Tuning a minibinder against molybdopterin converting factor subunit 2

The target is subunit 2 of molybdopterin converting factor from Actinomycetaceae: MIFDVKITEKPLADPSSSPGIADIPATSGARVVFNGCVRNHDGGQGVTHLIYSAHPEAEKFLIKAVRDAIQFSLPEGEGALSSEVAGDNAESLDAVFVRHRIGRLEIGETALLVVVDAPHRAAAFKVSTEIVDQIKAQVPIWKDQYFSDGSNHWSNCP

The starting binder has 66 residues: SSLIRILTFTERVDEPDEERTLAEVLEEFKEIFEDQEVLEIDASLSKNEITIRVVYEDNGKLKFSN

Predicted complex (target, then binder):
Amino acid sequence: MIFDVKITEKPLADPSSSPGIADIPATSGARVVFNGCVRNHDGGQGVTHLIYSAHPEAEKFLIKAVRDAIQFSLPEGEGALSSEVAGDNAESLDAVFVRHRIGRLEIGETALLVVVDAPHRAAAFKVSTEIVDQIKAQVPIWKDQYFSDGSNHWSNCP
Amino acid sequence: SSLIRILTFTERVDEPDEERTLAEVLEEFKEIFEDQEVLEIDASLSKNEITIRVVYEDNGKLKFSN
Repeated sequence: MIFDVKITEKPLADPSSSPGIADIPATSGARVVFNGCVRNHDGGQGVTHLIYSAHPEAEKFLIKAVRDAIQFSLPEGEGALSSEVAGDNAESLDAVFVRHRIGRLEIGETALLVVVDAPHRAAAFKVSTEIVDQIKAQVPIWKDQYFSDGSNHWSNCP
Repeated sequence: SSLIRILTFTERVDEPDEERTLAEVLEEFKEIFEDQEVLEIDASLSKNEITIRVVYEDNGKLKFSN
């Protein structure tokens, strides 16, 4: 299984240009790609950009959040790494790739990229959506959202 | 929400006689996203792949169907 989880200041590219995950593995029947992208408005106000900042150890928290998401979705006794799971083989993974961007993001830029490859779609969906939830719940990344009227709003939730 | 969400799903189609129709896959995704504010949903079928792209706003958890 590929496991590649990082925080970066660099613009996030789509998976087709990301080394190691450009092609869906031959063993994978499904891929889920999740992008969280900067909107041009929020709460009825125009947005110009976001600035993300992170705790110095945020990448450790990101890695933990992704591992917890996998564990929660695919429990060891019942989960992805067990050959004893009956049914659709939904309980195994081929790749997990996560990038959270920090720094200044413009409208339409990707803040969070999650790629999950699996033999079957059920595992790809469960893990990818749980990753997003666990990142939101655990990872100490903050955003400062800037509006077209020159105001800004700071929050600790993406 | 400050972010718009884009989920792109790709599934391999092995043989023509086991191939899902585009309409069936779209109905499944409408159920998965029924509690979300879906802005766009696009689907395509090639010889070996089904691709679904959903653009939506966060409105809770997805309804995961088995």

The binder's first strand pairs with the target strand running from G29 to V38. Its N-terminus sits by target R39 and K143, while its helix and C-terminal loop meet a target helix bearing R121, F125, T129 and K136. All structures and binding outcomes here are computed, not measured. Each mutant is made from, and compared with, the parent sequence, meaning the best binder so far.

What happens with I32M, at a binder helix position that has no steady contact with the target? It is predicted to strengthen binding, and M32 joins the parent sequence. Methionine packs against target F125, although binder L7 loses its contact with that ring. The longer, flexible side chain probably spans a gap that isoleucine cannot.

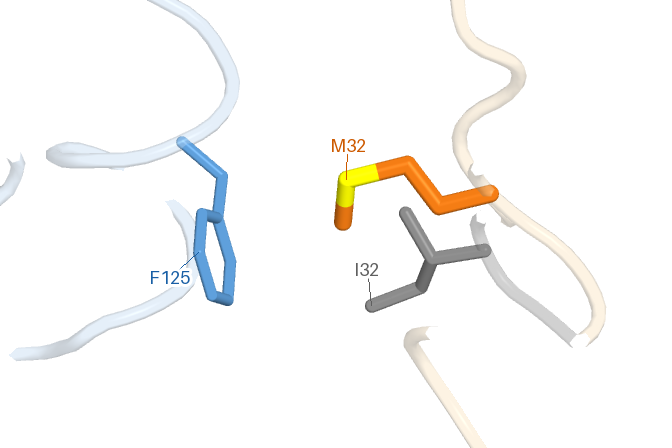
I32M beside target F125, with the old side chain gray, the new one orange and target residues blue. Here and below, any dashes link polar atoms that lie close in one sampled model; the description keeps to bonds found in a majority of the models.

Binder L3 nestles against target G36, C37, V38 and A111, so how does L3Y fare? It is expected to hurt badly. Tyrosine trades that packing for hydrogen bonds to target Y52 and K143 and contact with C157. The ring seems too large for leucine's niche, and the polar bonds apparently do not compensate.

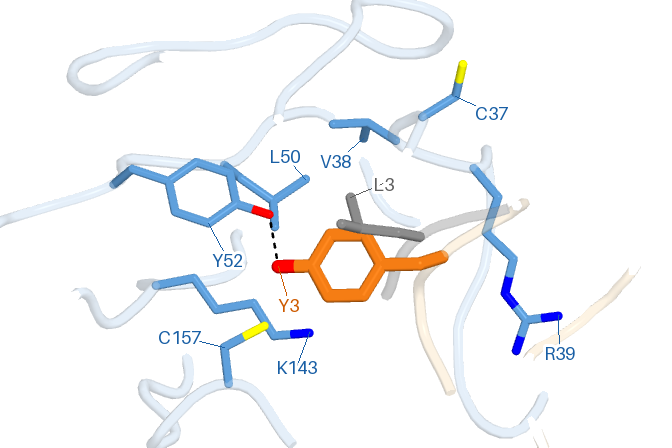
L3Y among target C37, V38, Y52, K143 and C157.

What about T10Q+N66Q, where T10 pairs with the backbone of target R31 and N66 grazes target K126? Predicted binding is about the same, so the parent sequence stays. Q10 keeps the backbone bond, which needs no particular side chain, and Q66 makes no lasting contact.

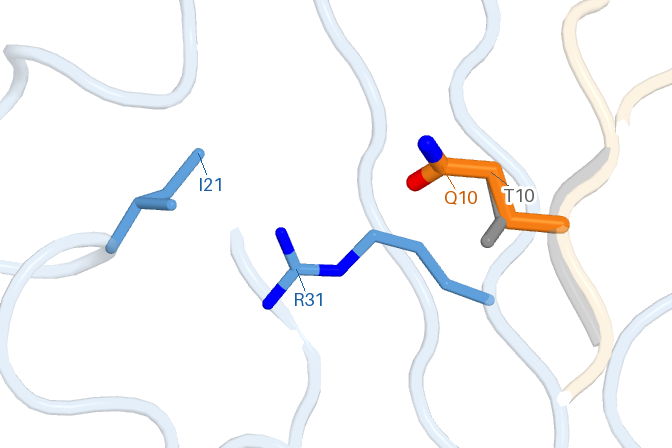
T10Q near target I21 and R31.

Binder S2 bonds to the backbone of target R39, hydrogen-bonds to K143 and touches L50. What if it changes along with its packed neighbor, in S2L+L3Y? Binding is predicted to weaken greatly. L2 lies against target D42, K143 and Q145 without either bond, and Y3 again loses most of leucine's packing. Since L3Y is damaging alone, the share of S2L is unclear.

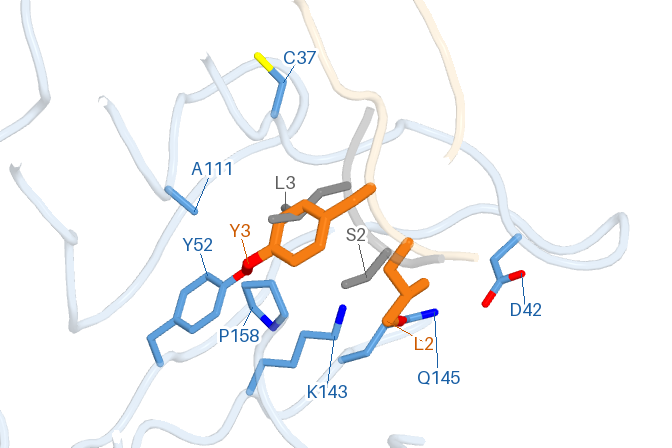
S2L+L3Y with target C37, D42, Y52, A111, K143 and Q145.

How does a polar replacement for the same serine, S2Q, perform? It is expected to hurt. Glutamine touches only target Q145, and binder S1 and L3 lose contacts with target D42 and A111, respectively. The missing R39 backbone bond suggests that the end of the strand has been unseated.

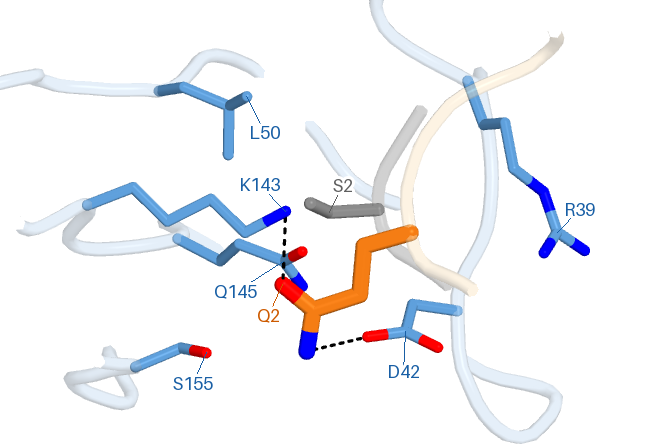
S2Q near target R39, D42, K143 and Q145.

Binder E11 forms a salt bridge with target R121, and binder R12 bonds to the target backbone at A26, S28 and G29. What does E11D+R12F do? It is predicted to weaken binding severely. This mutant cannot be placed reliably on the target, so its contacts offer no explanation.

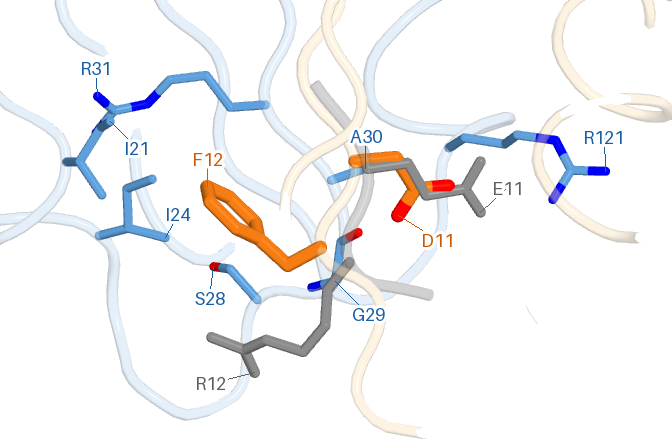
E11D+R12F with target I24, S28, G29 and R121.

Does reversing a charge matter in E49R, on the binder's third strand, where glutamate has no regular target partner? Expected binding hardly moves, and the mutation is not kept. R49 gains a salt bridge to target D23 while binder R12 loses its bond to target A26, perhaps an even trade.

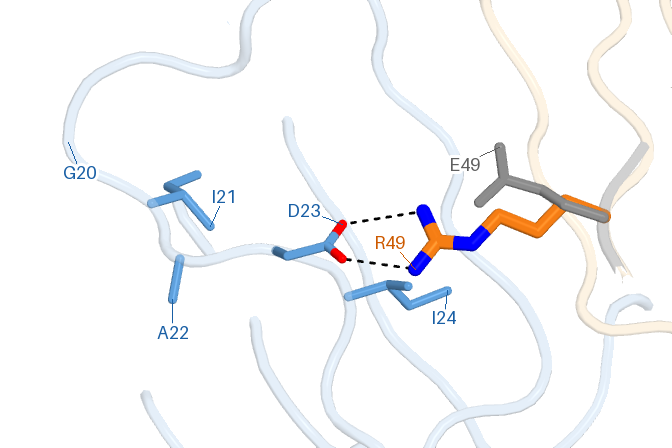
E49R beside target residues G20 to I24.

Binder V25 rests against target R121, and binder D58 pairs with the charge of target K136. What follows from V25K+D58E? The pair is expected to hurt greatly. Neither new residue holds a target contact, and binder S1 loses its hydrogen bonds. Lysine may be repelled by R121, or glutamate may misplace the charge that met K136.

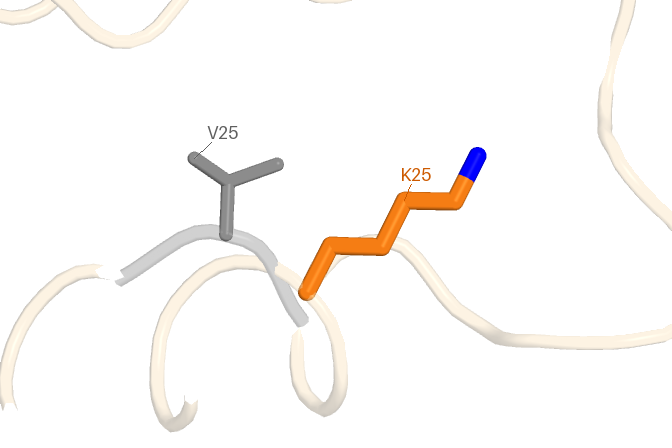
V25K, with the old binder laid onto the new pose and no target residue close enough to draw.

How about I4V+F9W, where I4 pairs with target C37 and touches R39, and F9 lies against target R121 and F125? Predicted binding is far weaker. V4 keeps its contacts and W9 adds target V32, but binder V25 and F64 lose target R121 and T129, respectively. Bulky tryptophan may push these neighbors away, though I4V could contribute.

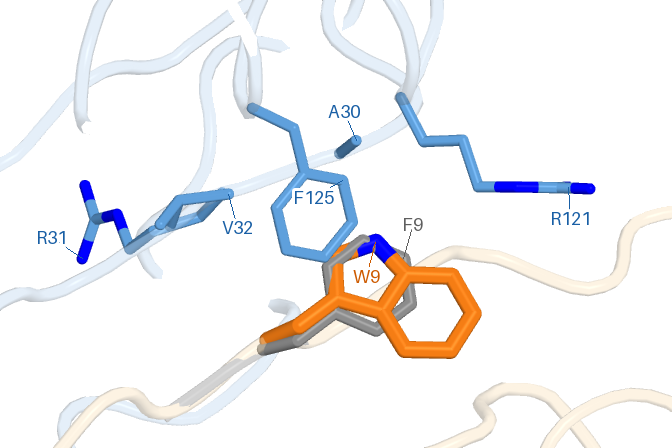
F9W among target A30, V32, R121 and F125.

What does R12F do alone, replacing the arginine that bonds to target A26 and S28? It is predicted to weaken binding. F12 retains the backbone pairing with target G29 and packs against I24, but its ring cannot donate hydrogen bonds, the likely cost. The larger loss with E11D+R12F suggests that shortening E11 added harm there.

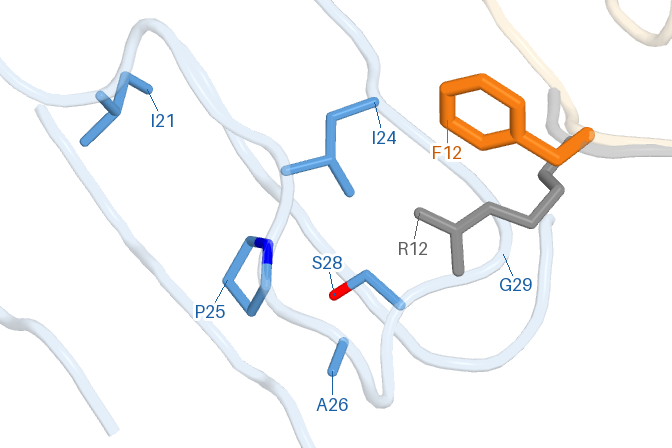
R12F beside target I24, A26, S28 and G29.

Binder I6 pairs with the backbone of target N35, while binder F64 covers target F125, K126 and T129. Where does I6T+F64I land? It is expected to hurt. T6 keeps the pairing, but I64 reaches only F125, and several contacts along the binder's first strand and N-terminus disappear. Reduced coverage of the target helix is one plausible cause, though neither mutation is isolated.

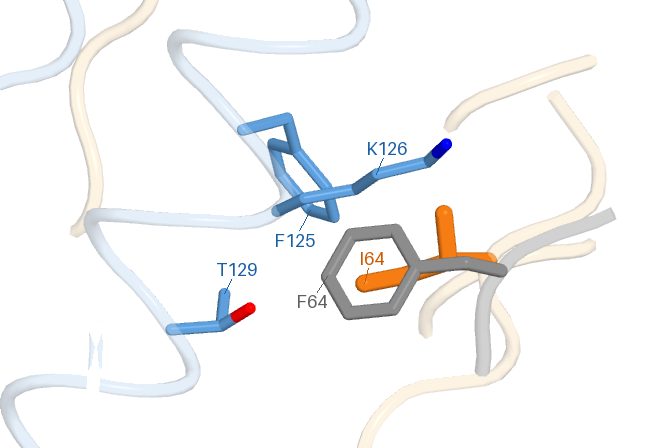
F64I against target F125, K126 and T129.

What if two binder residues touching target R121 both grow, in F9Y+V25F? Predicted binding is essentially unchanged, and the parent sequence stands. Y9 adds a hydrogen bond to R121 and packing with target A30 and V32, while F25 only brushes R121. Gains and losses may cancel.

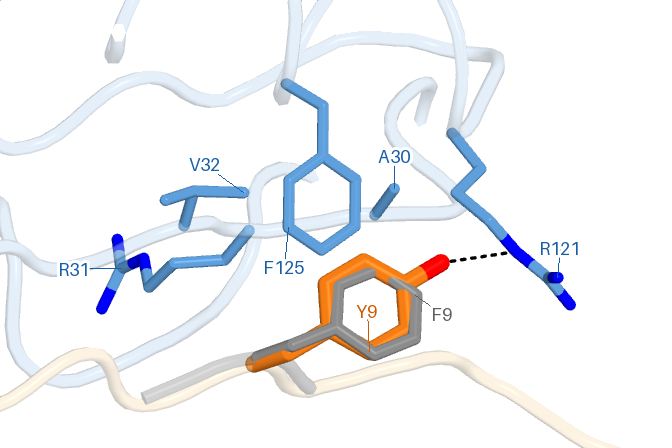
F9Y with target A30, V32, R121 and F125.

Binder E57 makes a salt bridge with target R39, so what comes of E57W? A large loss of binding is predicted. Tryptophan still lies against R39 but cannot balance its positive charge, which suggests that the charge pairing is what counts here.

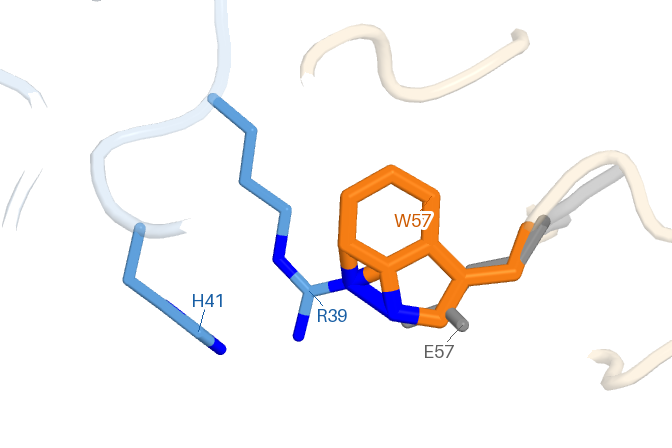
E57W near target R39 and H41.

What of I4F+L62T, where I4 meets target C37 and R39, and L62 leans on target T129? The combination is expected to hurt. F4 adds packing with target C37 and V38, yet binder L3 loses target G36 and A111, and T62 merely skims target D133. Either a displaced L3 or the loss of L62's packing could be responsible.

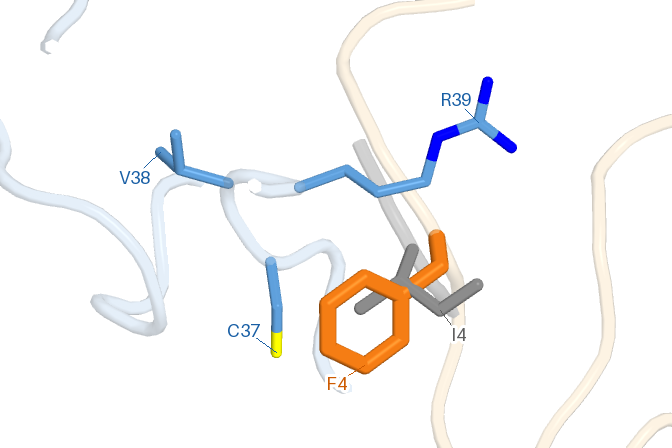
I4F beside target C37, V38 and R39.

Binder I6 contacts target N35 through its backbone, so does I6R make a difference? It is predicted to weaken binding. The backbone bond survives, while binder V25 loses target R121, which does not clearly explain the result. Isoleucine's preference for strands may support the binder's own shape.

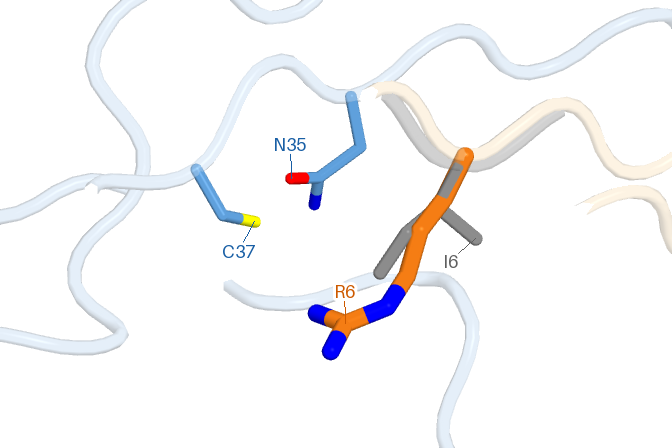
I6R near target N35 and C37.

How does R12N fare, putting a short polar residue where arginine bonds to target A26 and S28? It is expected to hurt. N12 keeps only the backbone pairing with target G29. Asparagine can donate hydrogen bonds but probably lacks the reach.

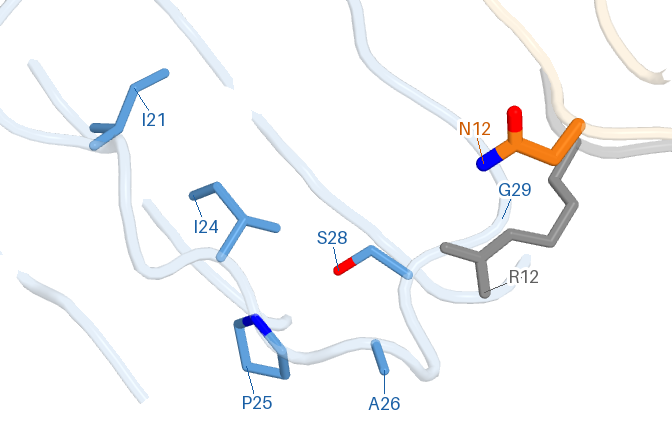
R12N with target I24, A26, S28 and G29.

What about V25A+E49N, which trims a residue touching target R121 and neutralizes one with no steady partner? Expected binding stays level, and neither mutation is kept. Neither new residue engages the target, while binder F9 gains target V32. V25's packing thus seems dispensable, so V25K+D58E more likely suffered from the added charge or the lost salt bridge.

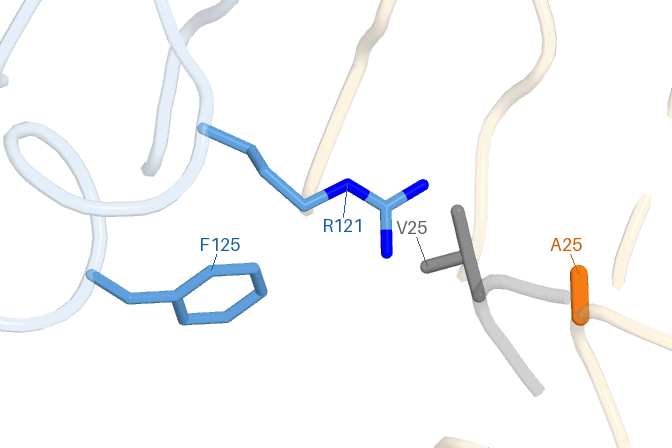
V25A near target R121 and F125.

Binder F9 sits against target R121 and F125, and binder T10 pairs with target R31. What results from F9L+T10I? It is predicted to strengthen binding, and both mutations enter the parent sequence. L9 keeps both partners, I10 adds packing against R31, and binder L7 regains F125. Leucine may leave room for L7 while isoleucine covers the nonpolar stem of R31, but the credit cannot be divided.

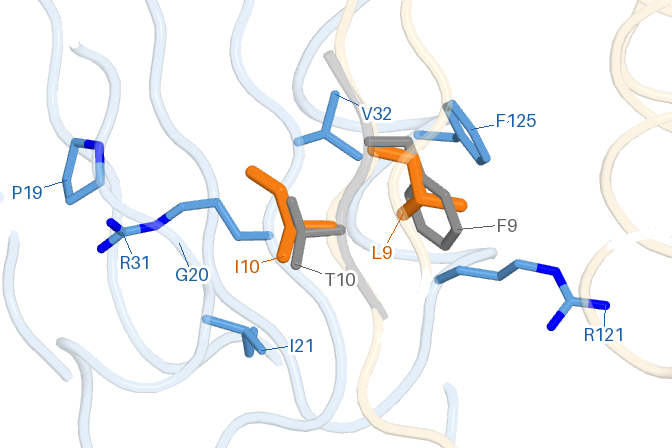
F9L+T10I among target I21, R31, V32, R121 and F125.

What does S2P do to the residue that bonds to target R39 and K143 and touches Q145? Predicted binding holds steady, so serine stays. Proline loses the K143 hydrogen bond but keeps the R39 backbone bond and packs against target L50, K143 and Q145. Leucine and glutamine both lost that backbone bond, so it is probably the more important one.

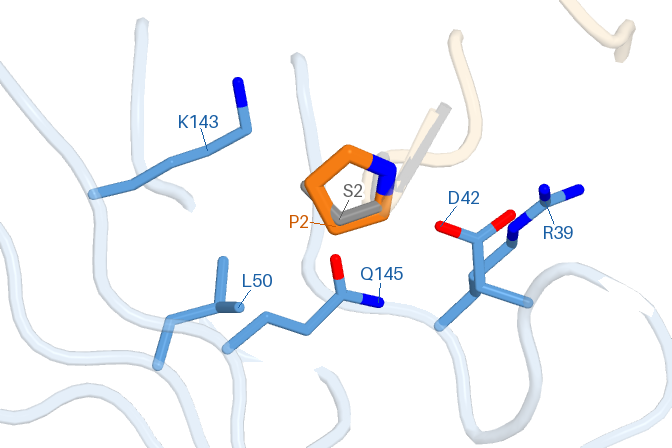
S2P with target R39, L50, K143 and Q145.

The best design overall carries F9L+T10I+I32M and is predicted to bind more strongly than the start: SSLIRILTLIERVDEPDEERTLAEVLEEFKEMFEDQEVLEIDASLSKNEITIRVVYEDNGKLKFSN

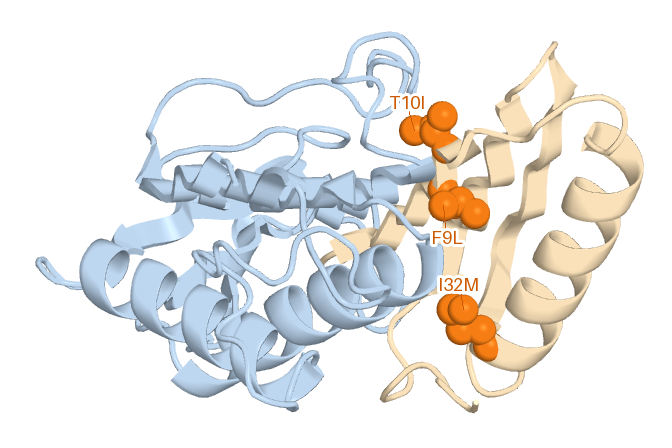
The final complex, with the target pale blue, the binder pale orange and the side chains that differ from the start as orange spheres.

Against this target, the predictions favor a binder strand whose backbone pairs all the way from target R39 to G29. It does best with compact serine or proline at position 2, leucine at 3, isoleucine at 4 and 6, and leucine at 9 together with isoleucine at 10. Binder L7, L9, F29, M32 and F64 give target F125 a hydrophobic surround, and binder L62 covers target T129. At the edges, the predictions favor acidic E11, E57 and D58 facing target R121, R39 and K136, respectively, and a long hydrogen-bond donor, arginine, at 12.

They argue against tyrosine at binder position 3, longer side chains at 2, and giving up E57 or R12. Tryptophan at 9 and lysine at 25 are also suspect, though each appears only in a double mutant. Added contacts tend to bring no predicted gain when they displace the packing and pairing that already hold the strand in place.